The residue that stands out most at this site is an arginine, a positive charge set among leucines, a valine, a proline and other largely nonpolar neighbours. It belongs to the Ig-like C2-type domain of human Fc receptor-like B, the target here. Everything below, structures and outcomes alike, was computed; nothing was measured in an assay, and whether any of these designs truly binds is unknown.

Target sequence: PILSLHPPWTTIFKGERVTLKCDGYHPLLLELQPISTLWYLGHLLLPSHKKSIEVQTPGVYRCQTRGAPVSDPIHLSVS

Starting binder sequence: SHHHKYEPFFVFVESFLEIVKEGKPKTKKARSALKRVRRLLKKAKEVDDKKELKKTVKELDKAVDKLIELAAKENAPELAKLQQQ

Predicted structure:
């Protein structure tokens, strides 16, 4: 999947919330309930399964959809 | 072969497992769930029978969901600490 940051700036002010979106194909061959997006901060699996999440925590973010390898990372920094 | 249809799913499972292994699951339940996913993935890649392959992939998919649940629960305290920073 393609991970994107909105707004696209990877350095944010402390307390600023930014949106991460995970765009990718989900294969229909799996009869899954529910079909979910996986979110990672470093090696930590985040609890959300939504295609879009809001975050404030600096670190290395990745996402994943079923049927695809993990996304390229986005490094979020706080100034 | 019959595996071609499921290759994108196997790729997903492989990359997911790499990240979960980096987290070094601590609980017996999480480690057992990890071992089950690894075993079912290996089995799915080796099975020749079309019906058995479909059954194994469905079992693998359920095992992945269970591992996701356990890993998220185990990660929650560390995640909470990072979010306080």

The arginine is the target's Arg66. Around it lie the target's Leu38, Tyr40 and Gln64 on strands, and two loop stretches, one running from His43 to His49 and the other from Thr65 to Val70. A further loop adds Leu29, Glu31 and Leu32. The binder is a small helical protein of 85 residues that meets this surface with its first and third helices. On helix 1, Phe12 and Phe16 lay against Leu38, while Ser15 reached Gln64 and Val70. On helix 3, Asp61 and Asp65 both faced Arg66, and Ile68 sat against Leu38 and Leu45. Each trial changed one residue of the parent sequence, meaning the best design so far, and a mutation was carried forward only when the prediction improved.

Trial 1 was Ala72 to Gln, on helix 3 of the binder. The alanine, with its single methyl group, made only slight contact with the target's Leu45. Predicted affinity rose, so the mutation was carried forward into the parent sequence. Gln72 packed against Leu45 and Pro47, and its side chain formed hydrogen bonds with the backbone of Leu46 and with His49. The likely reason is size: a longer side chain could cover a part of the target that alanine left mostly untouched.

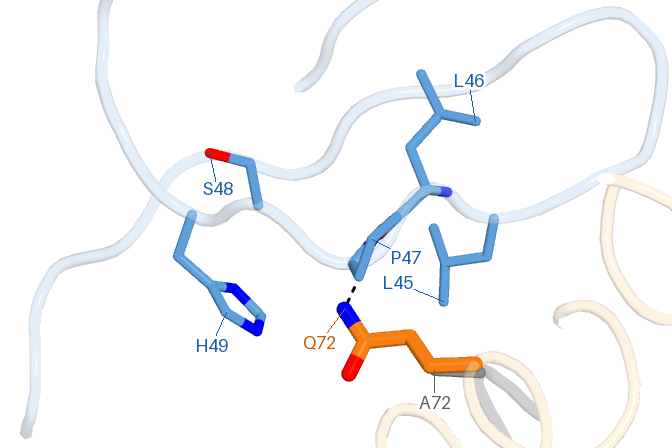
Ala72 to Gln, with the old side chain in gray, the new one in orange and the target's Leu45, Leu46, Pro47, Ser48 and His49 in blue. In every panel, a dashed line is a polar contact in that particular model; only those that persist from model to model count as bonds in the text.

Trial 2 was Asp48 to Glu, in a loop of the binder. Asp48 had no steady contact with the target. Predicted affinity was essentially unchanged, and the parent sequence stayed as it was. Glu48 made no steady contact either. Since the mutation kept the negative charge and added only one carbon to the side chain, away from the interface, a neutral result is what one would expect.

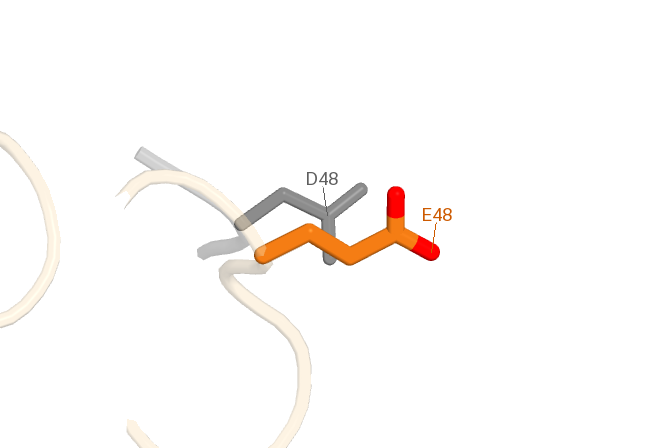
Asp48 to Glu, at a loop position with no target residue close enough to be drawn.

Trial 3 was Phe16 to Tyr, on helix 1. The phenylalanine ring packed against the target's Leu38. The mutation was disfavored by the calculation and was not kept. Tyr16 still covered Leu38 and also touched Tyr40, but the binder's Ile19 lost its contact with His43. A plausible reason is polarity: tyrosine brought a hydroxyl group to a greasy spot, and no hydrogen bond to the target appeared in return.

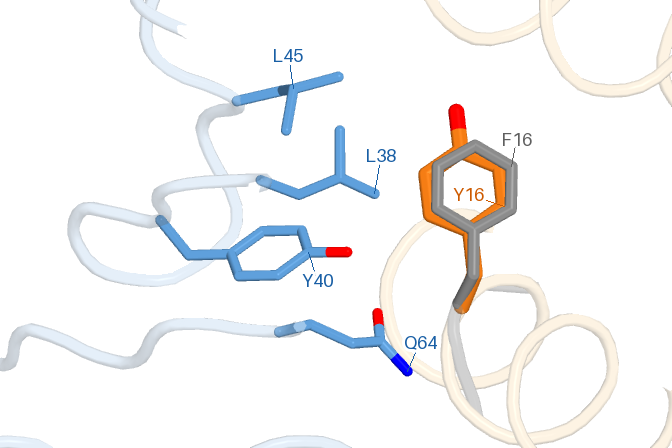
Phe16 to Tyr, shown with the target's Leu38, Tyr40, Leu45 and Gln64.

Trial 4 was Lys5 to Arg, near the start of helix 1, where the lysine only grazed Leu29 of the target. The calculation saw no real difference, and the parent sequence was retained. Arg5 did form a salt bridge with the target's Glu31, and the binder's Tyr6 came into contact with that same glutamate. An extra salt bridge need not help much, perhaps because both charges must give up some of their water to pair.

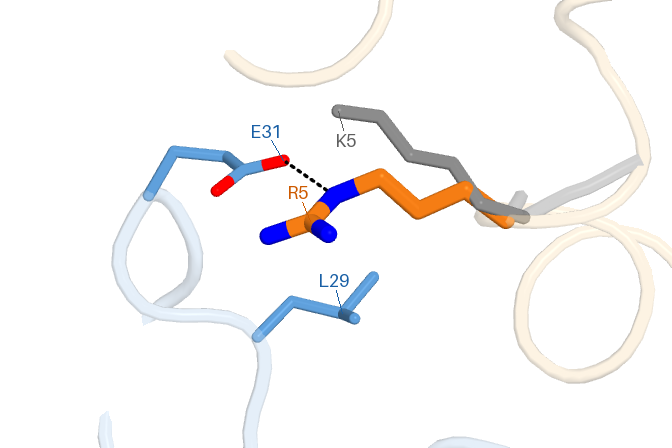
Lys5 to Arg, shown with the target's Leu29 and Glu31.

Trial 5 was Glu78 to Lys, toward the end of helix 3. Glu78 packed against the target's Leu44 through the carbon part of its side chain. Reversing the charge left predicted affinity about level, so the mutation was set aside. Lys78 rested on Leu44 as well, and the neighbouring Leu79 joined it there, while the binder's Val57 and Asp61 lost contact with Leu32. The leucine offers no charge to attract or repel, which may be why the sign mattered so little.

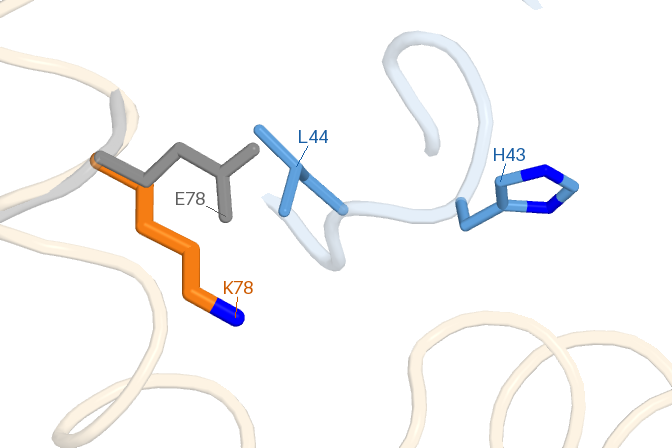
Glu78 to Lys, shown with the target's His43 and Leu44.

Trial 6 returned to the same position with Glu78 to Ala, removing most of the side chain that lay on Leu44. Again predicted affinity hardly moved, and the parent sequence kept its glutamate. Even the short Ala78 stayed in contact with Leu44, and Leu79 packed there too. The neighbour's contact may have made up for the lost bulk.

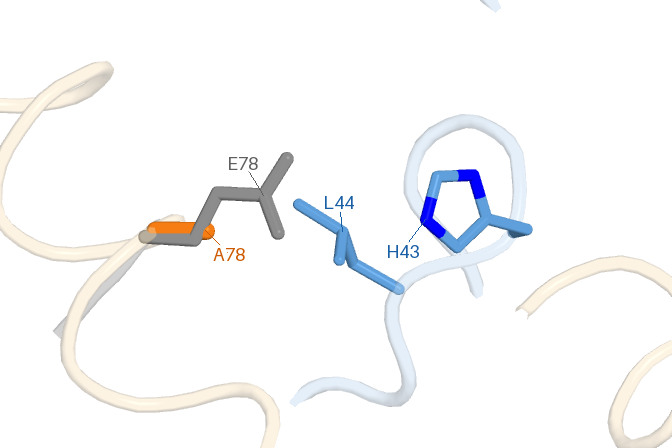
Glu78 to Ala, shown with the target's His43 and Leu44.

Trial 7 was Phe12 to Trp, in the middle of the helix 1 contact surface. Phe12 packed against the target's Leu38, Gln64, Thr65, Arg66 and Gly67, and its backbone formed a hydrogen bond with Gln64. Predicted affinity fell, and phenylalanine remained. Trp12 kept the backbone hydrogen bond, gained one from its side chain to the backbone of Thr65, and reached Ala68, but it gave up Leu38. Nearby, Pro8 lost Gly67 and Ser15 lost Pro69. The larger ring probably did not fit the space that phenylalanine had filled.

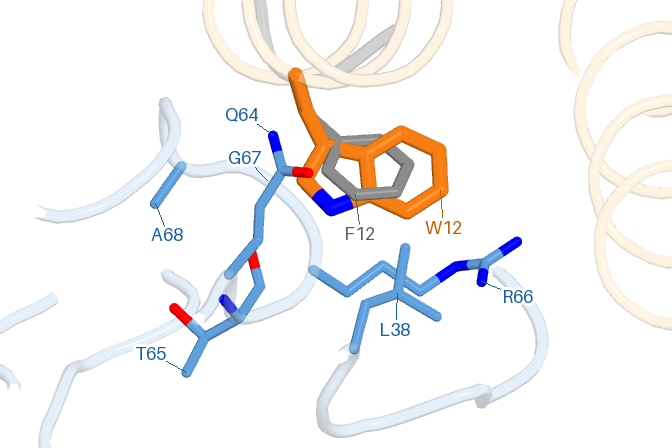
Phe12 to Trp, shown with the target's Leu38, Gln64, Thr65, Arg66, Gly67 and Ala68.

Trial 8 was Val64 to Phe, on helix 3, where valine made only marginal contact with Arg66 of the target. The mutation was disfavored by the calculation, and valine stayed. Phe64 itself gained little, brushing Leu38 and Arg66, yet its neighbours rearranged: Phe12 touched Ala68 and Phe16 touched Tyr40 and Leu45, while Ser15 lost Pro69 and Val57 lost Leu32. The added bulk seems to have disturbed the surrounding packing without earning much contact of its own.

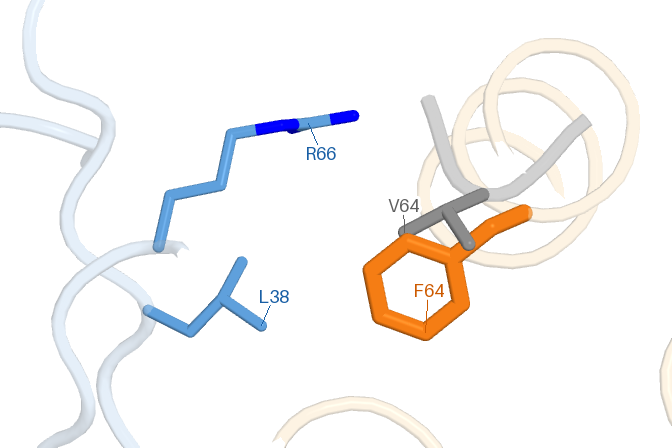
Val64 to Phe, shown with the target's Leu38 and Arg66.

Trial 9 was Ile19 to Leu, at the far end of the helix 1 contacts. Ile19 packed against the target's Tyr40, His43 and Val70. Predicted affinity stayed about where it was, and isoleucine was kept. Leu19 held on to Tyr40 and Val70 but not His43, and Asp61 of the binder picked up a contact with Gln33. The two side chains are equally greasy and have the same number of atoms, so a small effect is unsurprising.

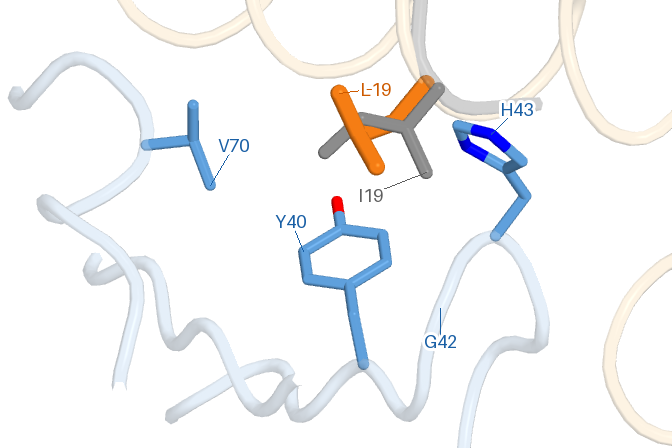
Ile19 to Leu, shown with the target's Tyr40, Gly42, His43 and Val70.

Trial 10 was Asp61 to Asn, on helix 3. The aspartate packed against the target's Leu32 and formed a salt bridge with Arg66. Predicted affinity rose, and Asn61 entered the parent sequence alongside Gln72. The asparagine still covered Leu32 and exchanged the salt bridge for a hydrogen bond to Arg66. Lys5 and Tyr6 now packed against Leu29, and Tyr6 against Glu31, though Phe12 lost Gly67. One likely reason is that a neutral side chain is easier to bury beside a leucine than a charged one, while the binder's Asp65 could still answer the arginine's charge.

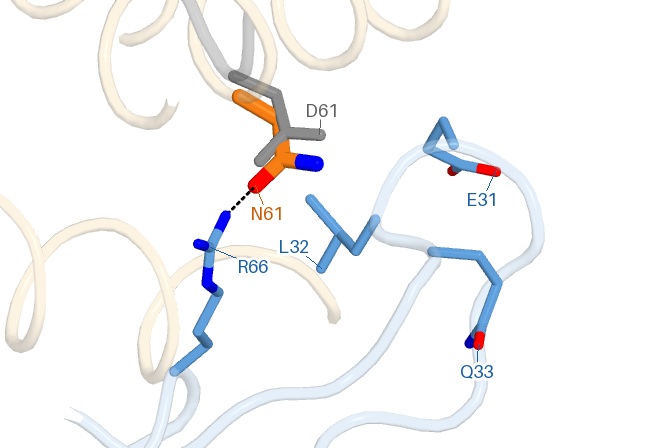
Asp61 to Asn, shown with the target's Glu31, Leu32, Gln33 and Arg66.

Trial 11 was Ser15 to Phe, on helix 1. This small serine did a good deal: its side chain formed hydrogen bonds with Gln64 and with the backbone of Val70, and it packed against Pro69. Predicted affinity fell sharply, and serine stayed. Phe15 packed against Tyr40 and Val70, but a ring of carbon and hydrogen could not replace either hydrogen bond. The damage spread, too: Phe12 lost its backbone hydrogen bond to Gln64, Val11 lost Pro69 and Pro8 lost Tyr25. New contacts from Phe16 and Asn75 to Leu45 did not make up for this.

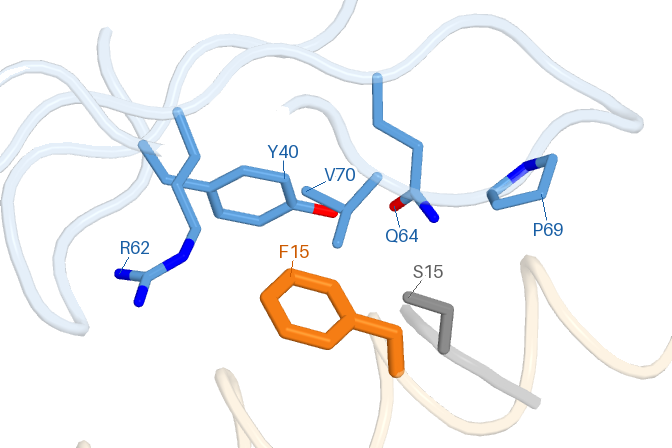
Ser15 to Phe, shown with the target's Tyr40, Arg62, Gln64, Pro69 and Val70.

Trial 12 was Gln72 to Met, replacing the glutamine that packed against Leu45 and Pro47 and formed hydrogen bonds with Leu46 and His49. The calculation rated the two about equally, so glutamine remained. Met72 kept the packing on Leu45 and Pro47 but had neither hydrogen bond. This suggests that the reach of the side chain counts for more here than its polar tip.

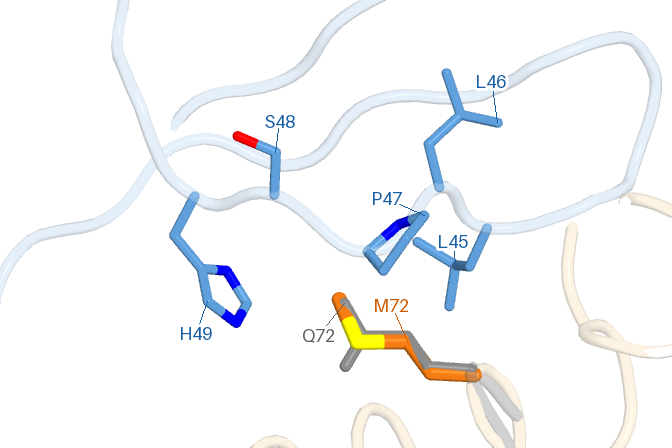
Gln72 to Met, shown with the target's Leu45, Leu46, Pro47, Ser48 and His49.

Trial 13 was Glu78 to Gln, once more at the residue resting on Leu44. It was disfavored by the calculation, and glutamate was kept. Gln78 still packed against Leu44; the recorded losses were farther off, where Lys5 left Leu29 and Pro8 left Tyr25. Missing charge is a poor explanation, because alanine lacked it at no predicted cost. The contacts do not settle the matter.

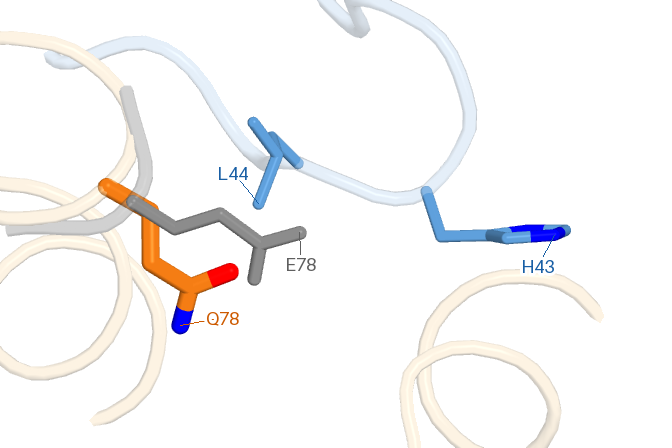
Glu78 to Gln, shown with the target's His43 and Leu44.

Trial 14 was Glu78 to Leu, giving the target's Leu44 a fully nonpolar partner in place of glutamate. Predicted affinity was no better and no worse, and the parent sequence did not change. Leu78 packed against Leu44, as did Leu79. The spot is probably too near the edge for extra greasiness to add much.

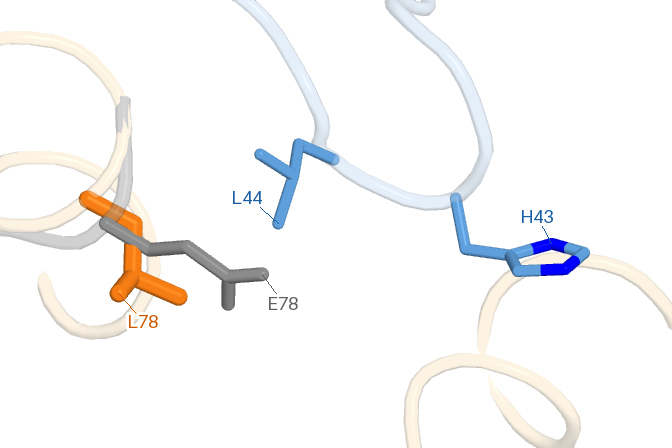
Glu78 to Leu, shown with the target's His43 and Leu44.

Trial 15 was Ile19 to Thr, a smaller and more polar residue where isoleucine packed against Tyr40 and Val70. Predicted affinity was again nearly the same, and isoleucine stayed. Thr19 kept Tyr40 but lost Val70. Elsewhere Phe12 regained Gly67 and Asn75 formed a hydrogen bond with the backbone of Leu45, which may have offset the smaller contact.

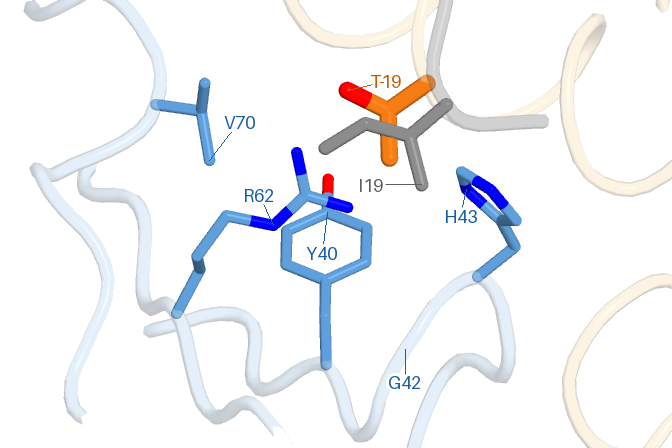
Ile19 to Thr, shown with the target's Tyr40, Gly42, His43, Arg62 and Val70.

Trial 16 was Pro8 to Ile, on helix 1, where proline packed against Tyr25 and Gly67. Predicted affinity fell, and proline was retained. Ile8 touched the same two target residues, and Asn61 even gained a hydrogen bond to the backbone of Glu31, but Lys5 lost Leu29 and Val57 lost Leu32. The contacts at position 8 do not explain the drop.

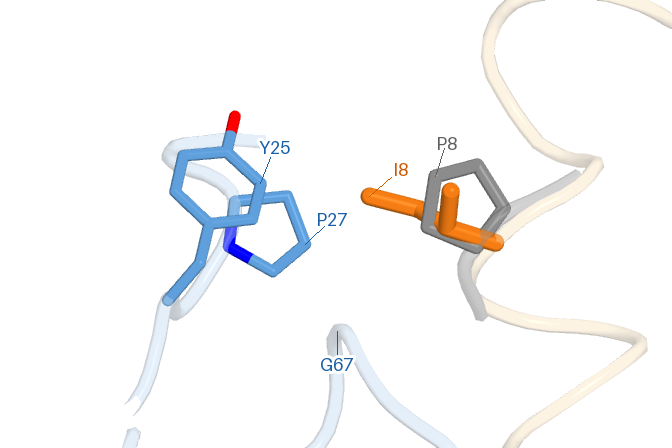
Pro8 to Ile, shown with the target's Tyr25, Pro27 and Gly67.

The best design of all was therefore the parent sequence carrying Ala72 to Gln and Asp61 to Asn, and its predicted affinity was far above that of the starting binder.

Best binder sequence: SHHHKYEPFFVFVESFLEIVKEGKPKTKKARSALKRVRRLLKKAKEVDDKKELKKTVKELNKAVDKLIELAQKENAPELAKLQQQ

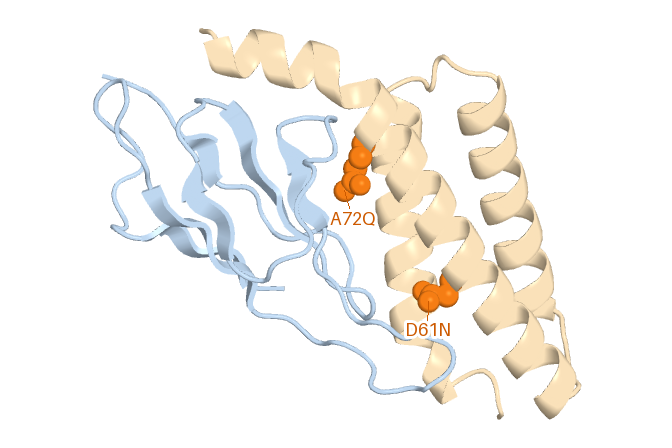
The whole complex, with the target in pale blue, the binder in pale orange and the side chains that differ from the start as orange spheres.

What the predictions favor for this target is a snug, mostly nonpolar helix 1 with a few well-placed polar groups. Position 12 wants phenylalanine, which covers Leu38 and the strand beside it; tryptophan was too much. Position 16, also over Leu38, favors a ring without a hydroxyl. Position 15 wants a small side chain that can hydrogen bond with Gln64 and the Val70 backbone, and a large aromatic there was the costliest change seen. Proline is preferred to isoleucine at position 8, for reasons the contacts leave open.

On helix 3, position 72 wants a side chain long enough to cover Leu45 and Pro47, whether glutamine or methionine. Position 61 favors a neutral, polar asparagine between Leu32 and Arg66, with Asp65 nearby to pair with the arginine; position 65 itself was never varied. Position 64 is better left as valine than filled with phenylalanine. Positions 5, 19 and 48 tolerated the changes tried, and so did position 78, except for an unexplained fall with glutamine. The main things to avoid are extra bulk where the packing is already close, and the loss of hydrogen bonds that nothing replaces.